The site on this TSR2 homolog, a pre-rRNA-processing protein from Apocrita, sets greasy helical side chains among acidic residues and a short polar loop. A binder has to cover the nonpolar surface while leaving the neighbouring charges either paired or in water. All structures and binding changes described here are computational predictions, not observations.

Target sequence: MQSAQDVILSVAQRIFSNWSALEMAVAHGMGSKDSAIQFCPWIAETLFMNENPSNNEVAEALEDYMESEFQTELEDGSAMQVAEQLLKFHRYCVEGNEAVAVTEMEKLPSLKTWILTREEIRQQGNNKPVGGVNEQTESDSEGDDERMEVPADDDWVAVKTRRKK

Starting nanobody: EVQLVESGGGLVKPGGSLRLSCAASGFTSSIRRMAWFRQAPGKEREFVSAISSSGNTYYVDSVKGRFTISRDNAKNSLYLQMNSLRAEDTAVYYCAASTRLGPPGEGLEYWGQGTLVTVSS

Predicted structure:
């Protein structure tokens, strides 16, 4: 039986892996991929530290992380949209409805594995391979995890940068 | 003007107890998180414990079972009951607070001046 914190972590990973502002910040070198991977447990811990956060408070926390880790000011309204989704699932968990949260999570856009640690990818690797979406892997370990994928012959590489902050 | 004022520090023998207090004043918004940090001589400041406005508590592993954090929201006061004190607990203890959401030990905006705890034979 999944804990509420594990459920919120999974939800955050799924939402964040499809969050264009975060993907673009990483792609443009405004912060590290590791900072994006750590964003998921960061927001889960933040939600469970504080009972009954408001939408505005959660959006503000998301914006704070983007500014501090990615030097990015969000102006597209996406932080509020992400906050609303996170709080929907947080409410399920607070109300003891983790099974509903899992069912509703399946309606979200599919998880993209670039947001996962190597260990999490390995646990998923007992499943089917990455299908019609090309996830690039790369041959290097700067954040230490994004570049190691081992699909069959159709390997590909990710572009990386060594900027730190 | 926001102020956090710690008290209750002192000299105690190993195995003894102390209770720290922190009085918060001047806040115009509710205090979402309050925390204790400590800094031993020559070391970086480290997280000890935090408590949310709803009473959720967090502790660094080295103090679990020995320290108990609590707060009184009506008085905006924070407390740390320290039992079974050890020499490595010797440090200046700081009260910290934030009106914003965040993890227990990060992004705390307001800090007190500290109170010295010395654990020595």
């Amino acid at each position: 039986m999944q804990s509420a914190q594990d459920v919120i972590l999974s939800v955050a990973q799924r939402i964040f892996s499809n969050w264009s502002a975060l993907e673009m910040a990483v792609a443009h070198g405004m912060g590290s991929k590791d900072s994006a991977i750590q964003f998921c447990p960061w927001i889960a811990e933040t939600l469970f530290m504080n009972e009954n956060p408001s939408n505005n408070e959660v959006a503000e926390a998301l914006e704070d992380y983007m500014e501090s880790e990615f030097q990015t000011e969000l102006e597209d309204g996406s932080a509020m949209q992400v906050a609303e989704q996170l709080l929907k699932f947080h409410r399920y968990c607070v109300e003891g409805n983790e099974a509903v949260a899992v069912t509703e999570m399946e309606k979200l856009p599919s998880l993209k594995t670039w947001i996962l640690t190597r260990e999490e990818i390995r646990q998923q690797g007992n499943n089917k391979p990455v299908g019609g979406v090309n996830e690039q892997t790369e041959s290097d370990s700067e954040g230490d995890d994004e570049r190691m994928e081992v699909p069959a012959d159709d390997d590909w590489v990710a572009v990386k940068t060594r900027r730190k902050k | 003007e926001v102020q956090l004022v710690e008290s209750g520090g002192g000299l105690v023998k190993p195995g003894g107890s102390l209770r720290l207090s922190c009085a918060a004043s001047g806040f115009t918004s509710s205090i979402r998180r309050m925390a204790w940090f400590r800094q031993a001589p020559g070391k970086e400041r480290e997280f000890v414990s935090a408590i949310s406005s709803s009473g959720n508590t967090y502790y660094v592993d080295s103090v679990k079972g020995r320290f108990t954090i609590s707060r009184d929201n009506a008085k905006n006061s924070l407390y740390l009951q320290m039992n079974s004190l050890r020499a490595e607990d010797t440090a200046v203890y700081y009260c910290a607070a934030s009106t914003r959401l965040g993890p227990p030990g990060e992004g705390l905006e307001y800090w007190g001046q500290g109170t010295l705890v010395t654990v020595s034979s």

Numbering runs sequentially along each chain, not by an antibody scheme. The target's helices supply W42, E45, T46, F48 and M49 before the N50–P53 loop, and E57, V58 and A61 after it. Each mutant is built on, and compared with, the working design, the best so far.

## Mutant 1: S52D, R100Y

Binder S52, in CDR2, rests on target M49 and hydrogen-bonds to its backbone, while R100, in CDR3, forms salt bridges with target E60 and D64. Against the starting design, this pair is predicted to bind far worse. No reliable pose emerges. Adding an acid and removing a base probably suits this acidic surface poorly.

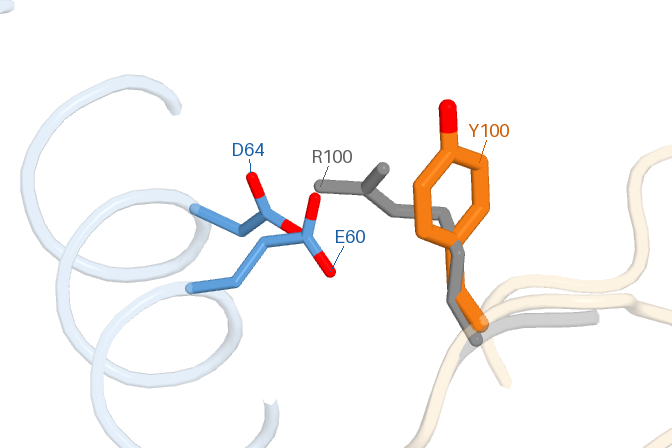
R100Y, overlaid on the earlier pose, with the old side chain gray, the new one orange, and target E60 and D64 blue. Here and below, any dashes link polar atoms that lie close in one sampled model; the discussion ignores those that don't recur across predictions.

## Mutant 2: Y58R, G102V, P104R

Y58 in CDR2 hydrogen-bonds to the target backbone at F48 and M49. In CDR3, G102 grazes the target and P104 lies against its E45 and M49. For these changes, the model expects binding to fall sharply. It cannot place the binder with confidence, perhaps because larger residues distort a compact glycine-proline turn.

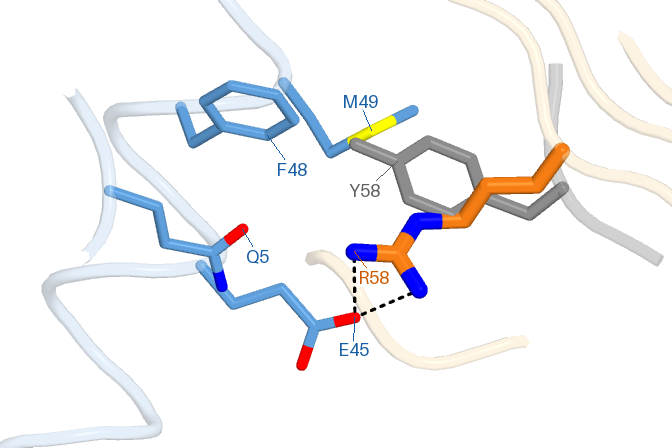
Y58R with target Q5, E45, F48 and M49.

## Mutant 3: R33V, Y58R, E106S

R33 in CDR1 and Y58 both touch target M49, and E106 in CDR3 hydrogen-bonds to target W42. The predicted effect on binding is negative. In a shifted pose, R58 reaches target Q5 and F48 and pairs with E45, but V33 and S106 make no lasting contact. Those losses may outweigh the new salt bridge.

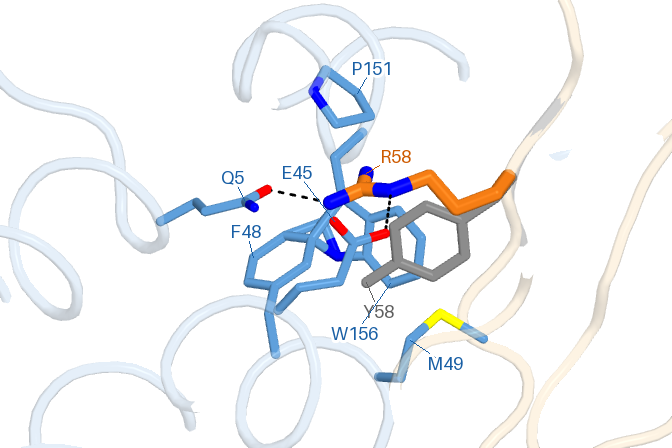
Y58R near target Q5, E45 and F48, with the old binder overlaid on the new pose.

## Mutant 4: S54K, T57S

In CDR2, S54 leans on target E51, while T57 has no consistent partner. Our model estimates that the pair boosts binding, and both changes enter the working design. K54 keeps the packing and adds a backbone hydrogen bond to E51. Binder S53 also bonds to E51, S52 switches its bond there from M49, and R33 reaches target N50. S57 stays unengaged, so a better fit around E51 is the likely gain, though neither change is tested alone.

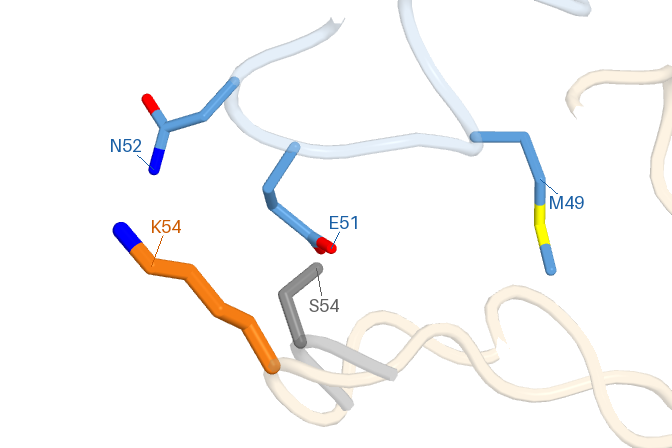
S54K beside target M49, E51 and N52.

## Mutant 5: I51Y, L101R, P104E

I51 in CDR2 brushes target M49, and P104 rests on it. L101 in CDR3 nestles among target N50, P53, E57 and V58. The computed consequence is greatly weakened binding. No dependable pose results, plausibly because charges now occupy positions used for nonpolar packing.

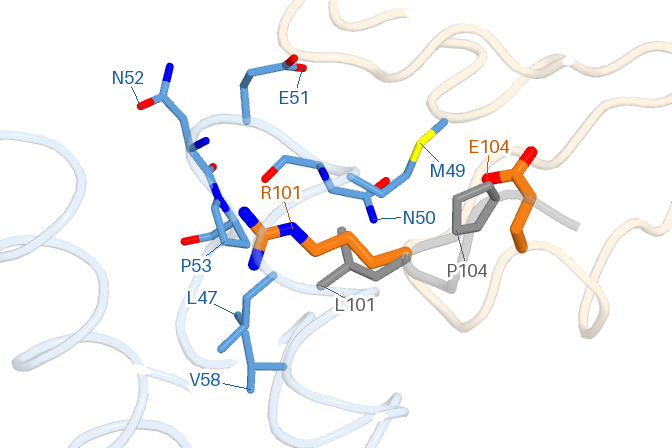
L101R and P104E on the earlier pose, near target M49, P53 and V58.

## Mutant 6: L101P, G102F

Binder L101 covers the patch around target P53 and V58, and the G102 backbone hydrogen-bonds to target N50. Relative to the working design, predicted binding is far worse. The binder's placement is uncertain. Proline offers less reach and phenylalanine needs more room, so either could upset this turn.

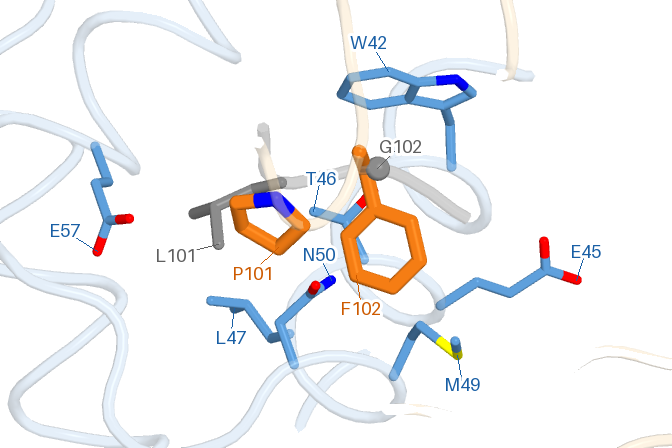
L101P and G102F on the earlier pose, near target T46, N50 and E57.

## Mutant 7: S52Y, G102N, E106Y

Binder S52, G102 and E106 hydrogen-bond to target E51, N50 and W42, respectively. Here the model expects binding to drop steeply. The nanobody docks differently, with Y52 on target M49, N102 skimming W42 and Y106 against D64. The original arrangement probably cannot accommodate the added bulk.

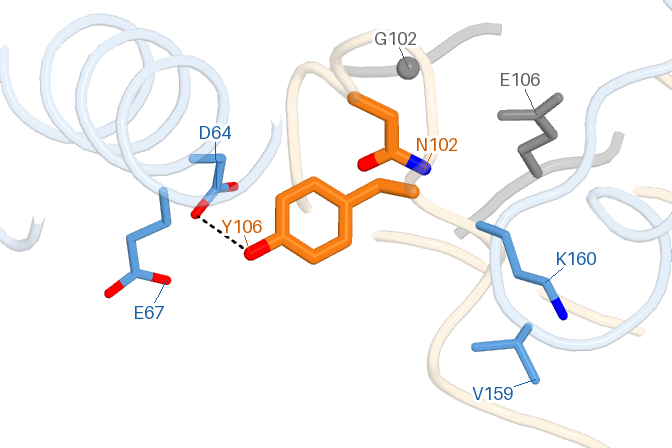
E106Y and G102N with target D64 and E67, the old binder overlaid on the new pose.

## Mutant 8: R32H, R100H

R32 in CDR1 pairs with target E57 and bonds to the E51 backbone, while R100 pairs with target E60 and D64. The modelled effect on binding is strongly negative. H32 manages a hydrogen bond to E57, H100 disengages, and binder S52 and S53 lose their bonds to E51. Shorter and mostly neutral, histidine seems a poor substitute beside these acids.

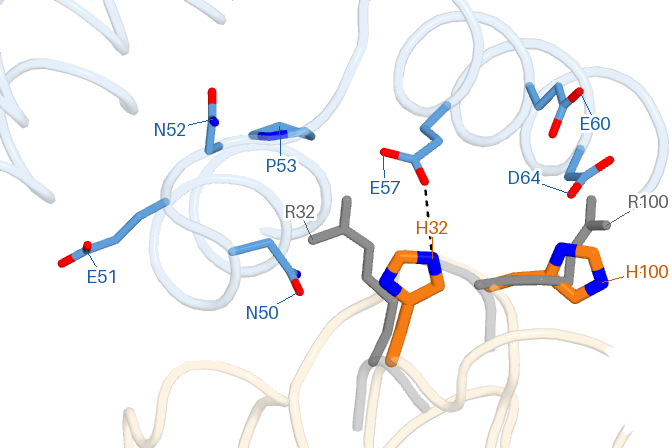
R32H and R100H with target E51, E57, E60 and D64.

## Mutant 9: R33L, R100H

Binder R33 lies across target M49 and N50, and R100 bridges to E60 and D64. Our model estimates that these changes greatly diminish binding. With no trustworthy pose, contacts cannot explain the result, although lost positive charge is again a suspect.

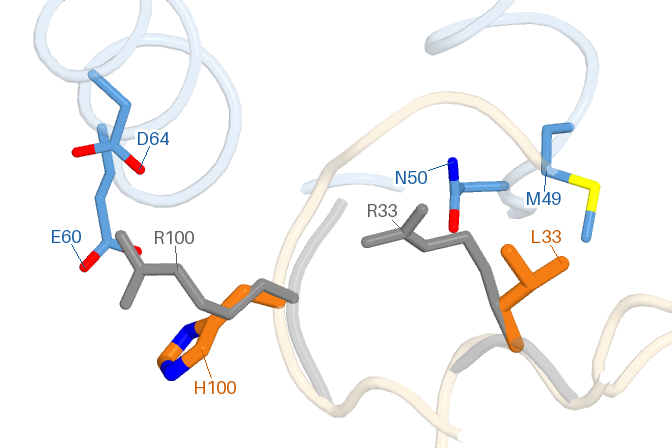
R100H and R33L on the earlier pose, with target M49, N50, E60 and D64.

## Mutant 10: R33E, K54N

Binder R33 contacts target M49 and N50, while K54 holds E51. The predicted consequence is weakened binding. E33 still touches M49, but N54 hardly reaches E51, and binder R32, S52 and S53 lose their hydrogen bonds to that residue. A more negative binder face may be pushed off the target loop.

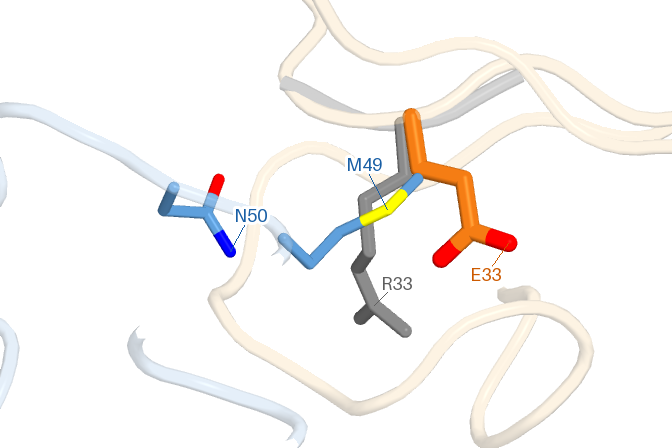
R33E beside target M49 and N50.

## Mutant 11: R33I, S53G, P104Y

Binder R33 and P104 both sit against target M49, and S53 in CDR2 bonds to E51. Compared with the working design, this mutant is computed to bind far worse. It finds no convincing pose. The missing charge, the missing hydroxyl and crowding near M49 are all possible causes.

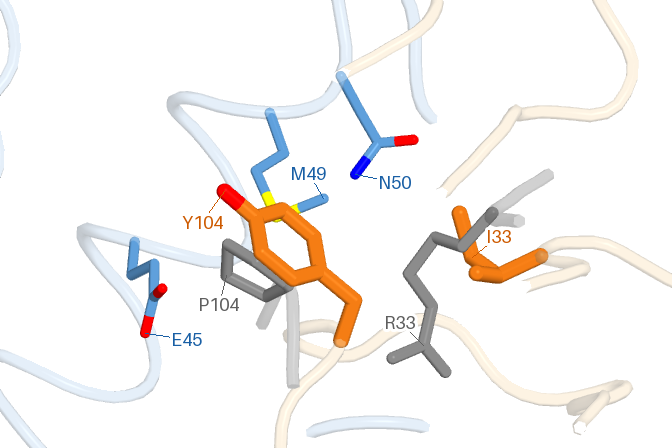
P104Y and R33I with target E45, M49 and N50.

## Mutant 12: R32Y, S52F

Binder R32 links target E57 and the E51 backbone, while S52 touches M49 and bonds to E51. For this pair, the model expects a large fall in binding. The pose is unresolved. Aromatic rings may be too bulky here, and neither can replace the salt bridge.

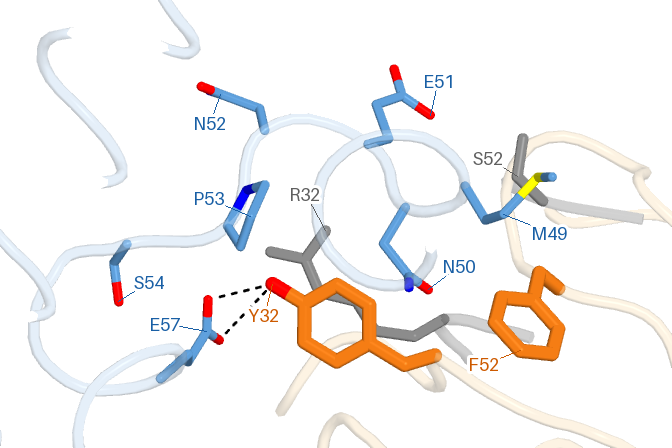
R32Y and S52F with target M49, E51 and E57.

## Mutant 13: S52K, K54N

Binder S52 and K54 both hydrogen-bond to target E51, the latter through its backbone. The expected effect on binding is strongly negative. No pose is well supported. Net charge is unchanged, which suggests a problem of fit, perhaps a long lysine where a small serine sat.

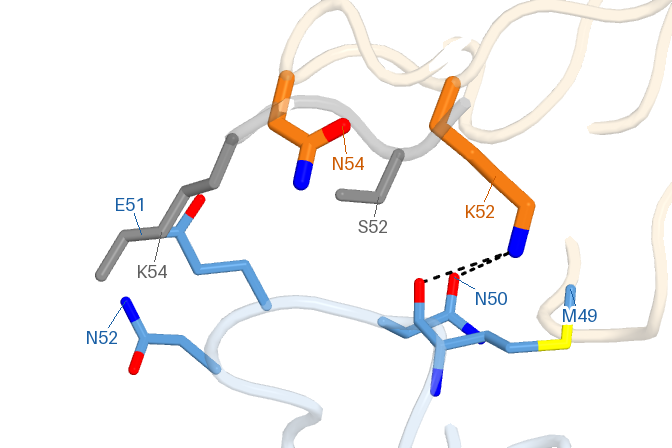
S52K and K54N beside target M49, N50, E51 and N52.

## Mutant 14: K54S, Y58K, L101F

Binder K54 contacts target E51, Y58 rests on M49, and L101 occupies the patch around P53 and V58. Our model estimates that the combination improves binding, and it becomes the working design. F101 keeps leucine's contacts and extends to target T46, while K58 forms a salt bridge with E45. The restored S54 bonds to E51 through both backbone and side chain, so lysine appears dispensable there. Binder N56 moves from target E51 to F48, and R100 loses its bridge to D64. Fuller packing and the new charge pair may both contribute.

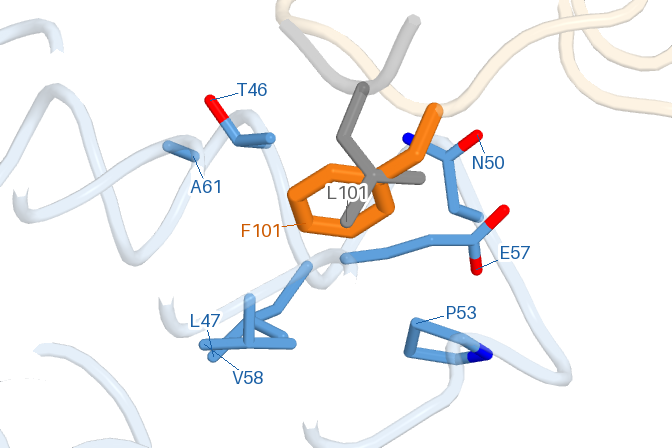
L101F among target T46, N50, P53, E57 and V58.

## Mutant 15: N56I, S98T

N56 in CDR2 touches target F48 and bonds to its backbone, whereas S98 in CDR3 has no stable contact. The modelled consequence is strengthened binding, and both changes are carried forward. The pose shifts, with I56 against F48, binder R32 touching target N50, and R33 hydrogen-bonding to N50. Isoleucine plausibly suits the aromatic surface despite the lost bond, but T98, still without a partner, could act through loop shape.

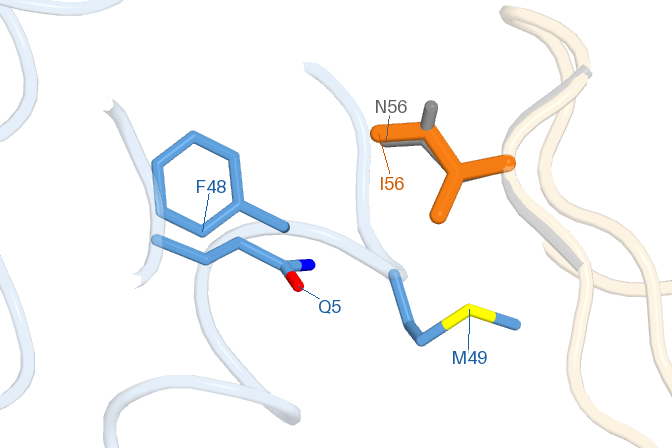
N56I near target Q5, F48 and M49, with the old binder overlaid on the new pose.

## Mutant 16: R32Y, R33T

Binder R32 now spans target N50, the E51 and N52 backbone, and E57, while R33 engages M49 and N50. Against the working design, binding is predicted to be far worse. No credible pose remains, probably because neither replacement offers arginine's combination of reach and charge.

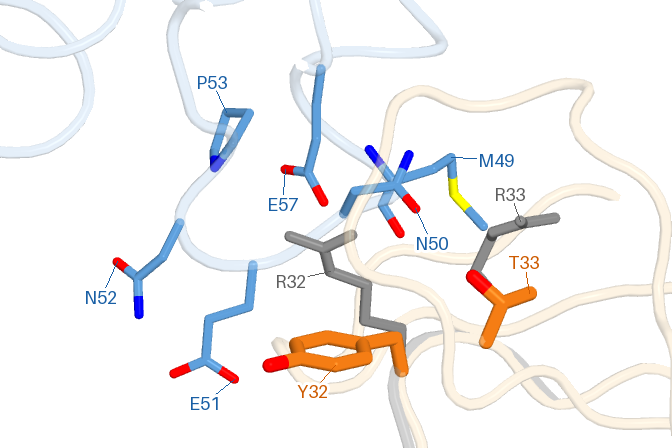
R32Y and R33T on the earlier pose, with target M49, N50, E51, N52 and E57.

## The final design and what the site favors

Mutant 15 is the best overall, differing from the start by N56I, T57S, Y58K, S98T and L101F. It is predicted to bind far better than the starting nanobody, with a confidently modelled interface.

Final sequence: EVQLVESGGGLVKPGGSLRLSCAASGFTSSIRRMAWFRQAPGKEREFVSAISSSGISKYVDSVKGRFTISRDNAKNSLYLQMNSLRAEDTAVYYCAATTRFGPPGEGLEYWGQGTLVTVSS

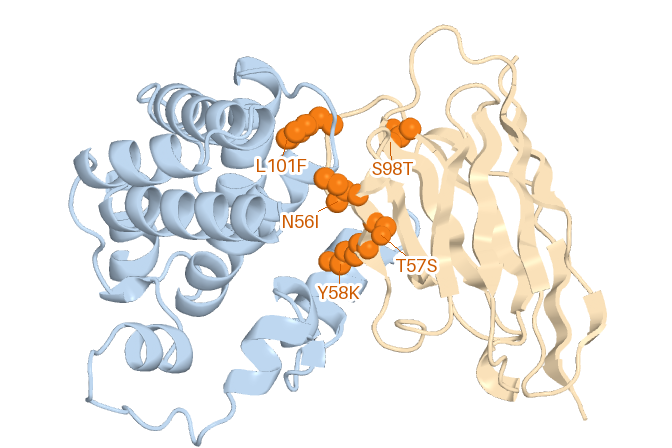
The final complex, with the target pale blue, the binder pale orange and the changed side chains as orange spheres.

The predictions favor nonpolar packing bordered by positive charge. Binder F101 covers target T46, N50, P53, E57, V58 and A61, I56 meets F48, and prolines 103 and 104 lie over W42, E45 and M49. Long basic side chains suit binder positions 32, 33 and 58, facing target E57, N50 and E45, respectively. Small residues suit the close approaches: binder S52 against target M49, S53 bonding to E51, and the G102 backbone bonding to N50.

The model disfavors mutants that remove the CDR1 arginines, introduce acids, enlarge binder positions 52 or 102, replace P104, or put charge or proline at 101. Those replacing R100 also fare poorly, although it is not among the final contacts. Every mutant combines changes, so these preferences are inferences from recurring patterns.